The site on this nuclear transport factor 2 family protein from Mucilaginibacter poses a mixed chemical problem. It combines greasy and aromatic side chains, exposed backbone in a loop, and helices studded with both positive and negative charges. A binder has to cover the nonpolar surface while finding partners for the polar groups it buries.

The target sequence: MEGSKIIQAINNLFKSVDDRDWEYMQTLFADSVLLDYTSMVGGEPAVQTPLEIKEAWASFMPGFDSTQHHISEFRVKLHGHEADVHYIGNADHFIGDEVWTISGSYDTKLEKIDGNWLITYLKLNYDKQSGNLYLPKRARERVSNLQS

The starting design, a 64-residue minibinder: MTIEERLKNNKQATDFAKEMYKEVKEAVKKGDKKKAKRLLKALGTMMGISPNQIKKDFERLMKQ

Predicted complex (target, then binder):
């Protein structure tokens, strides 16, 4: 019961990103979130707000025609009102017939707050990319042209 | 420490992050302040760099 609600919260996060539903996406996080994408971009893990996360992702994600996150192989460890979840992720990013894919895994922590499982920690464990490796640059340029 | 210094010193930084920073510098050269600010903020945020440090890095780039 709780395990399926936890997995559903994570599925809802990635679906909301793919749908560009940034308002709903933000509701799936706690007010303060430790974000760790350092395996892909370097730097340090840092506490961020849902709005800060949305602003960073919305700066380039809409430059793709569509995205599809495929997440699977969930391993859930429940500790009262907290959960640790590890899962596999493959994210396909499309412009026209071209695709760019990020492959890896995630470590996500959630806390049950007022009856809802909210994300407090999101770590990408980047493994590899494939497809057209210049597609992210094209996506960033497409967002720039829409905002100019 | 600047975003540029962190990218040079961090073995975990991928070509993705380095290419994005190159795009920031290209936008600065073209005078496209909106693009440079947006990309630097997005990159810095994902790298866990404070908003104040990101602002300082942007101001430094604009003076070059």
């Amino acid at each position: 019961m709780e395990g399926s609600k936890i997995i559903q919260a994570i599925n809802n996060l990635f679906k909301s990103v793919d749908d560009r539903d940034w308002e709903y996406m933000q509701t799936l996080f706690a007010d303060s979130v430790l974000l760790d994408y350092t395996s892909m971009v370097g730097g340090e893990p840092a506490v961020q707000t849902p709005l800060e996360i949305k602003e960073a992702w919305a700066s380039f994600m809409p430059g793709f025609d569509s995205t599809q996150h495929h997440i699977s192989e969930f391993r859930v460890k429940l500790h009262g009102h907290e959960a640790d979840v590890h899962y596999i992720g493959n994210a396909d990013h499309f412009i026209g017939d071209e695709v760019w894919t990020i492959s890896g895994s995630y470590d996500t922590k959630l806390e049950k707050i007022d009856g809802n499982w909210l994300i407090t920690y999101l770590k990408l464990n980047y493994d590899k990319q494939s497809g057209n490796l210049y597609l992210p640059k094209r996506a960033r340029e497409r967002v720039s042209n829409l905002q100019s | 420490m600047t975003i540029e210094e962190r990218l040079k010193n961090n073995k975990q930084a991928t070509d993705f992050a380095k290419e994005m920073y190159k795009e920031v510098k290209e936008a600065v050269k073209k005078g496209d302040k909106k693009k440079a600010k947006r990309l630097l903020k997005a990159l810095g945020t994902m790298m866990g760099i404070s908003p104040n440090q990101i602002k300082k890095d942007f101001e430094r780039l604009m003076k070059q």

Every structure and outcome here was computed, with binding judged from models of the complex and never measured. Each variant was made from the best design so far, called the parent, and compared with it. All edits are to the binder.

## Variant 1: L7Y, A13R, K41R

This variant was predicted to bind about as well as the starting design, which stayed the parent. L7 in the first helix and A13 in the following loop had only grazed target V41, and neither larger replacement found a firm contact. In the third helix, R41 kept the positive charge of K41 but lost its salt bridge to target E55. Binder F16 traded some packing partners for others, with no apparent net gain.

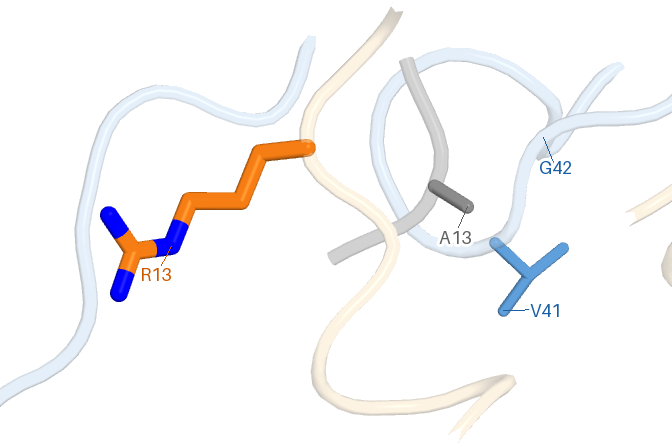
A13R near target V41 and G42, with the old side chain in gray, the new one in orange and target residues in blue. Only one of the repeated predictions is pictured each time, with dashes for its possible hydrogen bonds; the text goes by what most predictions agree on, which may be fewer bonds.

## Variant 2: F16Y, E23K, L39M

These edits were predicted to weaken binding greatly, and no reliable pose emerged. F16, in the second helix, had packed against target M40, V41, W100 and P136, a nonpolar setting that may not suit a hydroxyl. E23K put a positive charge where glutamate had paired with target R140, the residue L39 also leaned on. Any of the edits could have contributed.

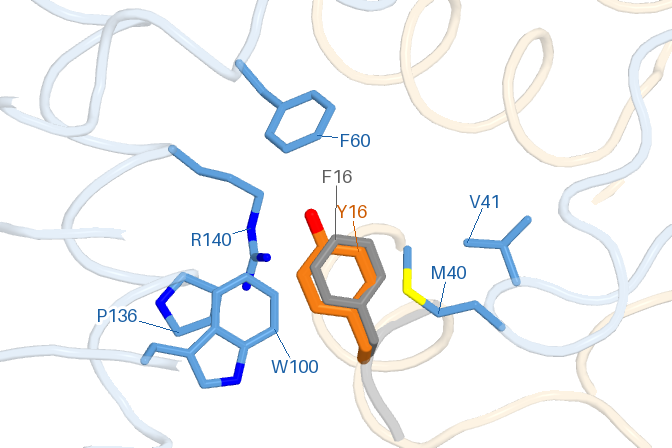
F16Y with target M40, V41, F60, W100, P136 and R140.

## Variant 3: F16V, T45E, M46F

The variant came out far behind in the prediction, without a trustworthy pose. Valine offered much less surface than the F16 ring. In the third helix, T45 had rested on target A56 and M46 on target F60, and both became larger. With everything changed together, no single edit could be blamed.

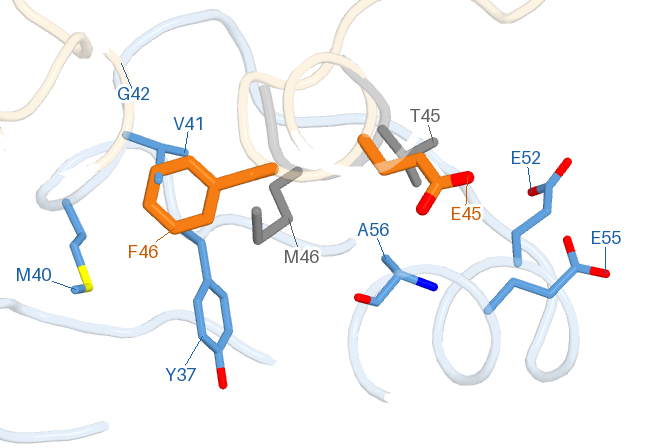
T45E and M46F laid onto the parent's pose, with target Y37, M40, V41, G42, E52, E55 and A56.

## Variant 4: T45E

On its own, T45E was predicted to bind worse. Besides packing on target A56, T45 had made a backbone hydrogen bond to target Q48. Glutamate barely reached either, and the backbone pairing of binder T14 with target M40 disappeared too. A long, acidic side chain probably fitted poorly near target E52. The loss was smaller than in variant 3, so T45E alone did not account for that result.

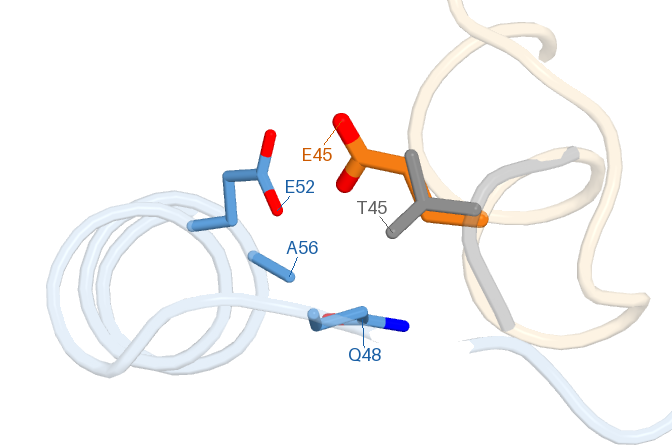
T45E with target Q48, E52 and A56.

## Variant 5: M47I

M47I underperformed in silico, and its placement was uncertain. M47, at the end of the third helix, had lain across target V41, G42 and G43 while forming a backbone hydrogen bond with target E44. Isoleucine is also hydrophobic, but it branches close to the backbone and may be unable to follow that loop as flexible methionine can.

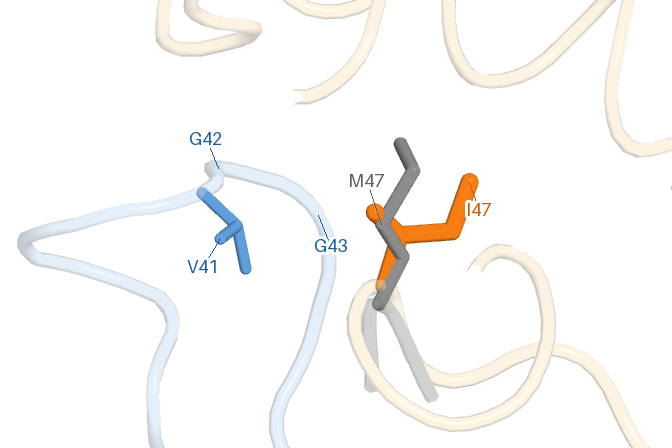
M47I with target V41, G42 and G43.

## Variant 6: A17R

With A17R, the design was expected to be a much weaker binder. The methyl group of A17, in the second helix, had packed directly on target V41. The variant had no dependable pose to inspect, but a long, charged arginine plausibly lacked both room and a polar partner there.

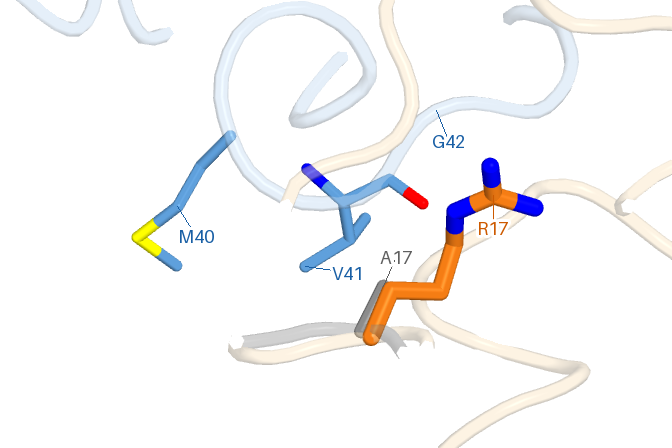
A17R with target M40, V41 and G42.

## Variant 7: N10Q, T14E, M46H

This combination was predicted to bind far worse and could not be placed with confidence. N10 had only brushed the target, but T14, in the same binder loop, had hydrogen-bonded to the backbone of target M40 and packed on M40 and Y126. T14E brought charge into that snug spot, while M46H put a polar ring beside target F60. Either could have been costly.

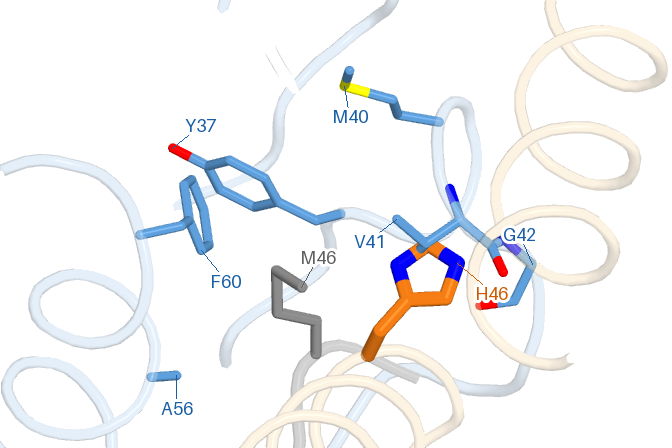
M46H laid onto the parent's pose, with target Y37, M40, V41, G42, A56 and F60.

## Variant 8: T14L, F16E

The pair underperformed badly in silico, again with no credible pose. Leucine lacked the T14 hydroxyl, the likely donor to the backbone of target M40, and glutamate replaced the F16 ring with a charge among nonpolar target residues. Both looked like chemical mismatches, though their effects could not be separated.

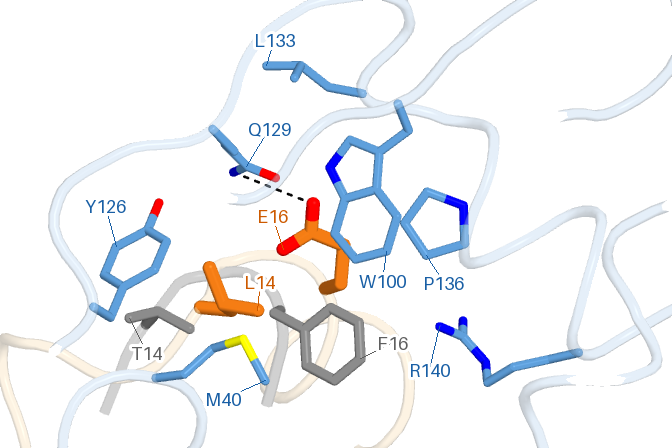
F16E and T14L with target M40, W100, Y126, Q129, L133, P136 and R140.

## Variant 9: R6K

R6K came out ahead in the prediction and became the new parent. R6, in the first helix, had made only glancing contact with target E44, and lysine made no steady contact at all. The contacts did not explain the gain.

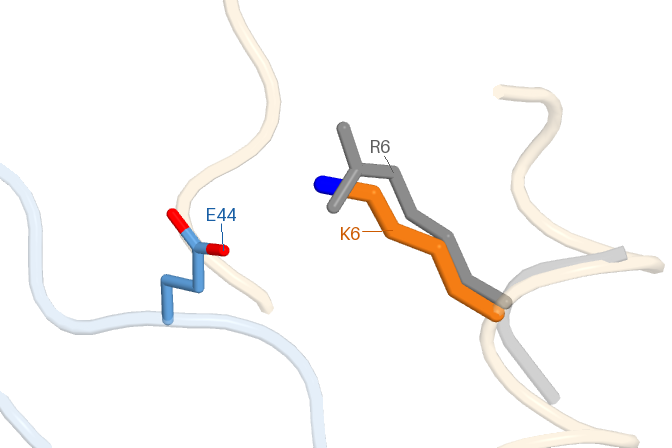
R6K with target E44.

## Variant 10: R38Y, G48Y

The double edit was predicted to weaken binding sharply and left the pose unresolved. R38, in the third helix, had hydrogen-bonded to the backbones of target S59 and R140 and to S144 and Q147, while packing on S59 and V143. Tyrosine could hardly reproduce that network. G48Y also added bulk to the loop after this helix, so the loss could not be assigned to R38Y alone.

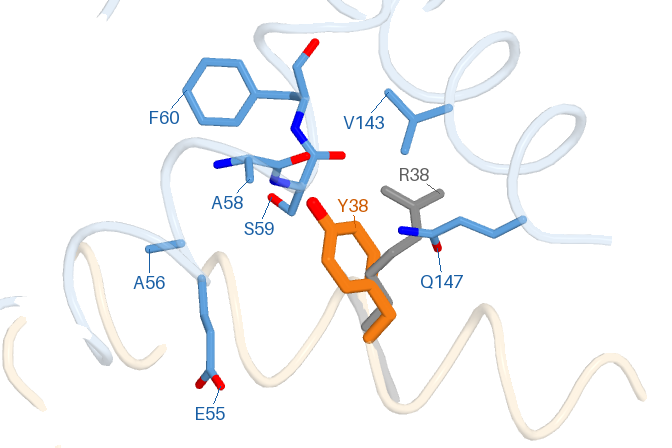
R38Y laid onto the parent's pose, with target E55, A56, A58, S59, F60, V143 and Q147.

## Variant 11: M20Y, T45N, G48N

This variant was expected to be a far weaker binder, and its pose was unreliable. M20, in the second helix, had packed along target R140, where a rigid ring might fit less easily. T45N removed a methyl group next to target A56, and G48N added a side chain where glycine had skimmed target E44, A46 and Q48. The cause remained open.

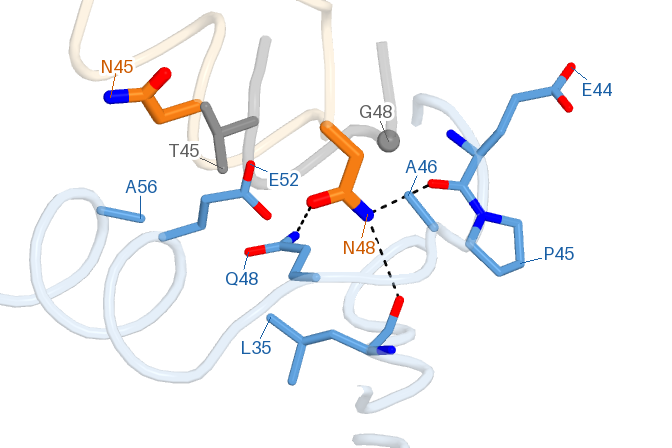
G48N and T45N with target L35, E44, P45, A46, Q48, E52 and A56.

## Variant 12: E23Y

E23Y came out far behind in the prediction. Glutamate had packed on target K137 and formed a salt bridge with R140. Tyrosine packed on R140 and E141 but could not supply the charge, and binder T14 and R38 lost hydrogen bonds to the target backbone. The acid may have helped hold the wider interface in register.

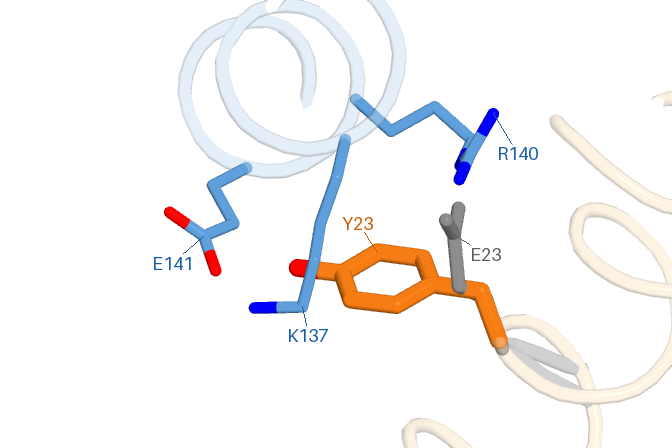
E23Y with target K137, R140 and E141.

## Variant 13: L7Y, E19M, E23Q

These edits were predicted to make binding much worse. Y7 again found no stable partner. The other replacements looked productive: M19 packed on target Y134 and K137, which improved on the light touch of E19, and Q23 hydrogen-bonded to target K137, R140 and E141. But the salt bridge was gone, binder E26 sat near the like-charged target E141, and T14 and R38 lost contacts. The result fitted a need for an acid at 23, without isolating it.

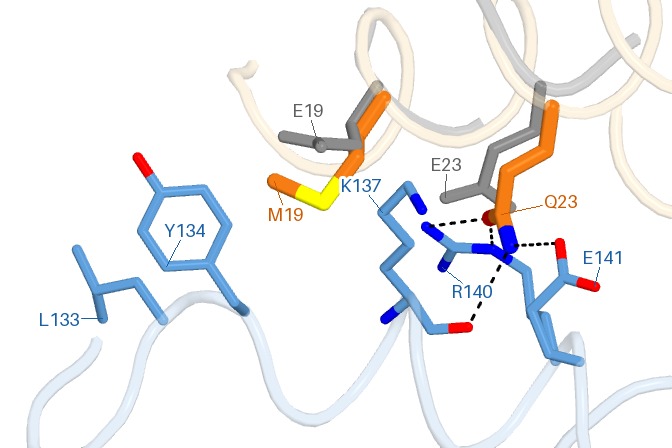
E23Q and E19M with target L133, Y134, K137, R140 and E141.

## Variant 14: M46E

M46E underperformed by a wide margin in silico. Glutamate gained a hydrogen bond to target W57 but gave up methionine's packing on F60, and binder T14 and A42 lost contacts as well. The hydrogen bond probably could not repay the cost of putting a charge among aromatic rings.

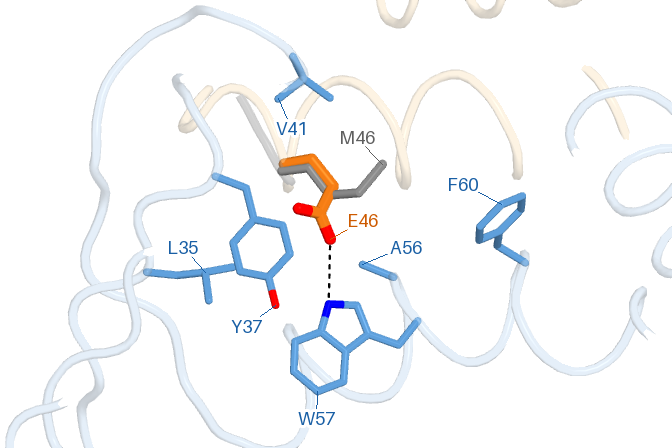
M46E with target L35, Y37, V41, A56, W57 and F60.

## Variant 15: Q12M, K35R, G48T

The variant was predicted to bind far worse. Loop position 12 stayed marginal. In the third helix, R35 hydrogen-bonded to target S144, where lysine had packed, and T48 gained packing on target A46 and Q48 and a hydrogen bond to the E44 backbone. Meanwhile binder R38 let go of target S59, and binder K41 lost target E55. The new contacts may have come at the expense of the helix's seating.

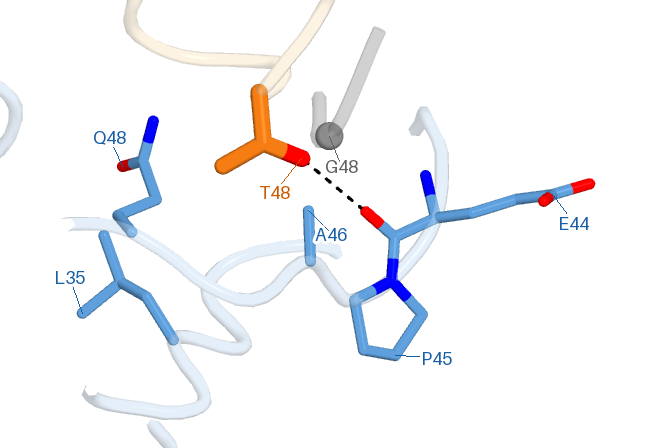
G48T with target L35, E44, P45, A46 and Q48.

## Variant 16: N10S, M46F

This pair was predicted to strengthen binding, and both edits were carried forward. S10 grazed target G42 and G43, just as asparagine had. Where M46 had packed only on target F60, phenylalanine reached Y37, V41, A56, W57 and F60. Fuller packing in this aromatic pocket was the likeliest explanation, although M46F was never tested alone. Its presence in variant 3 showed how a useful-looking edit can be hidden by its companions.

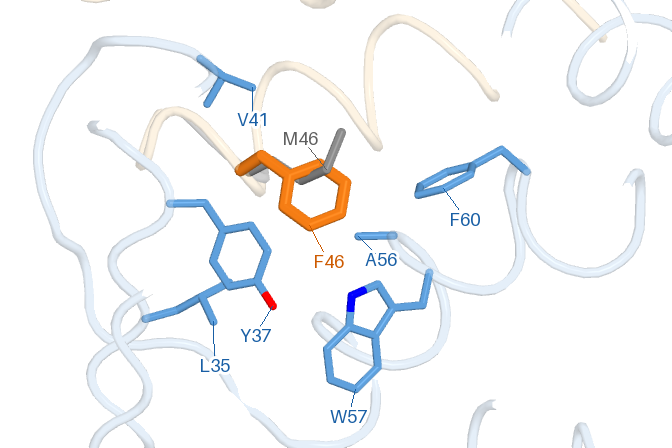
M46F with target L35, Y37, V41, A56, W57 and F60.

## Variant 17: K35Y

K35Y was expected to give a weaker binder. In this parent, K35 formed a salt bridge with target E141. Tyrosine replaced it with packing on target R140, E141 and S144, while nearby binder R38 lost its hydrogen bonds to the target backbone. The missing charge, the ring's bulk, or both may have unsettled this polar edge.

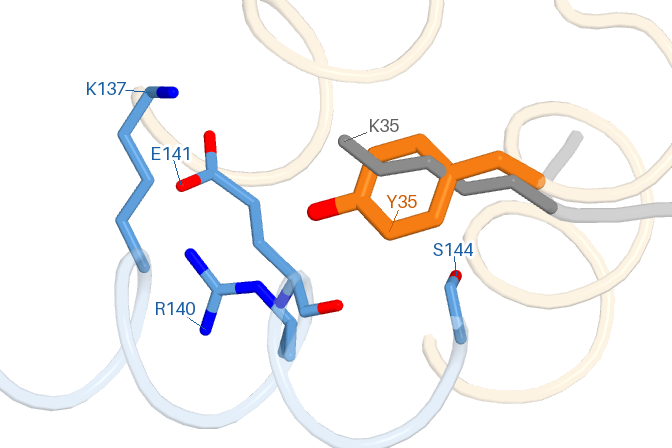
K35Y with target K137, R140, E141 and S144.

## Variant 18: N9Q, Y21F, V28A

This variant outperformed the parent in silico, and its edits were kept. Position 9 in the first helix and positions 21 and 28 in the second had no steady target contact before or after. Elsewhere, binder Q12 settled on target S39, A13 on V41 and F16 on F60. The edits may have adjusted the binder's own packing, but none could be credited individually.

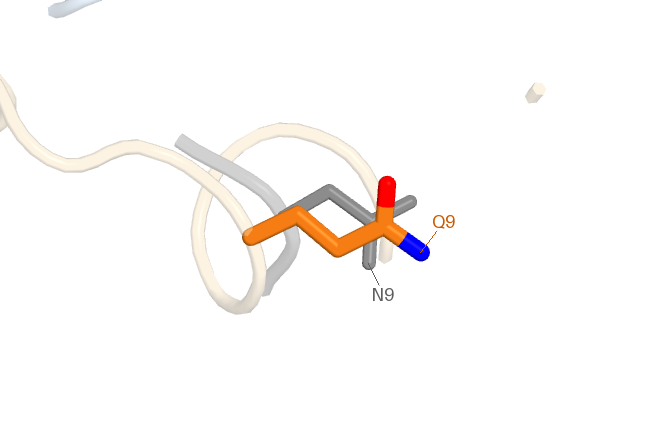
N9Q, with no target residue close enough to be drawn.

## What this target wants

Variant 18 was the best design overall, carrying R6K, N9Q, N10S, Y21F, V28A and M46F. It was predicted to bind far better than the starting design, with a confidently modelled interface.

The final sequence: MTIEEKLKQSKQATDFAKEMFKEVKEAAKKGDKKKAKRLLKALGTFMGISPNQIKKDFERLMKQ

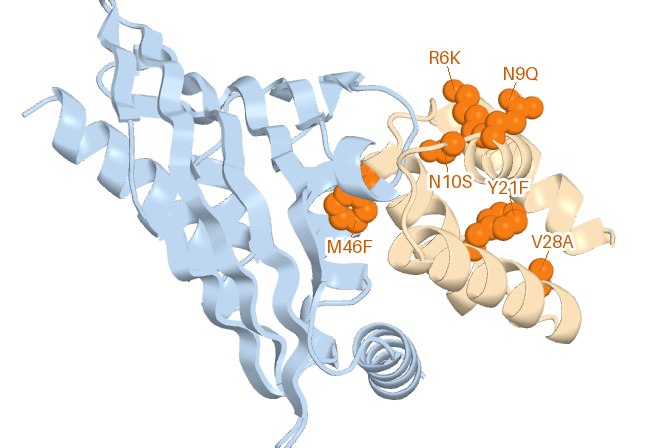
The final complex, with the target in pale blue, the binder in pale orange and side chains that differ from the start as orange spheres.

The predictions favored a nonpolar core with phenylalanine at binder positions 16 and 46, the first against target M40, F60, W100 and P136, the second in the pocket of Y37, V41, A56, W57 and F60. Around it, they favored a small A17 on target V41, flexible M47 along the glycine loop, and compact threonines at 14 and 45, by target M40 and A56.

At the rim, the favored designs matched charges: binder E23 with target R140, binder K35 with target E141, and binder K41 with target E55. Binder R38 tied into the target backbone at S59 and R140. The evidence for T14, F16 and R38 was less direct, since they were only changed alongside other edits, and K41 was altered once with no net predicted effect.

The predictions argued against adding charge at 17, 45 or 46, branching at 47, and replacing the salt bridges at 23 and 35 with rings. Every variant that replaced G48 also fell behind, though always with other edits. New contacts were a poor guide when they came with the loss of hydrogen bonds from T14 or R38.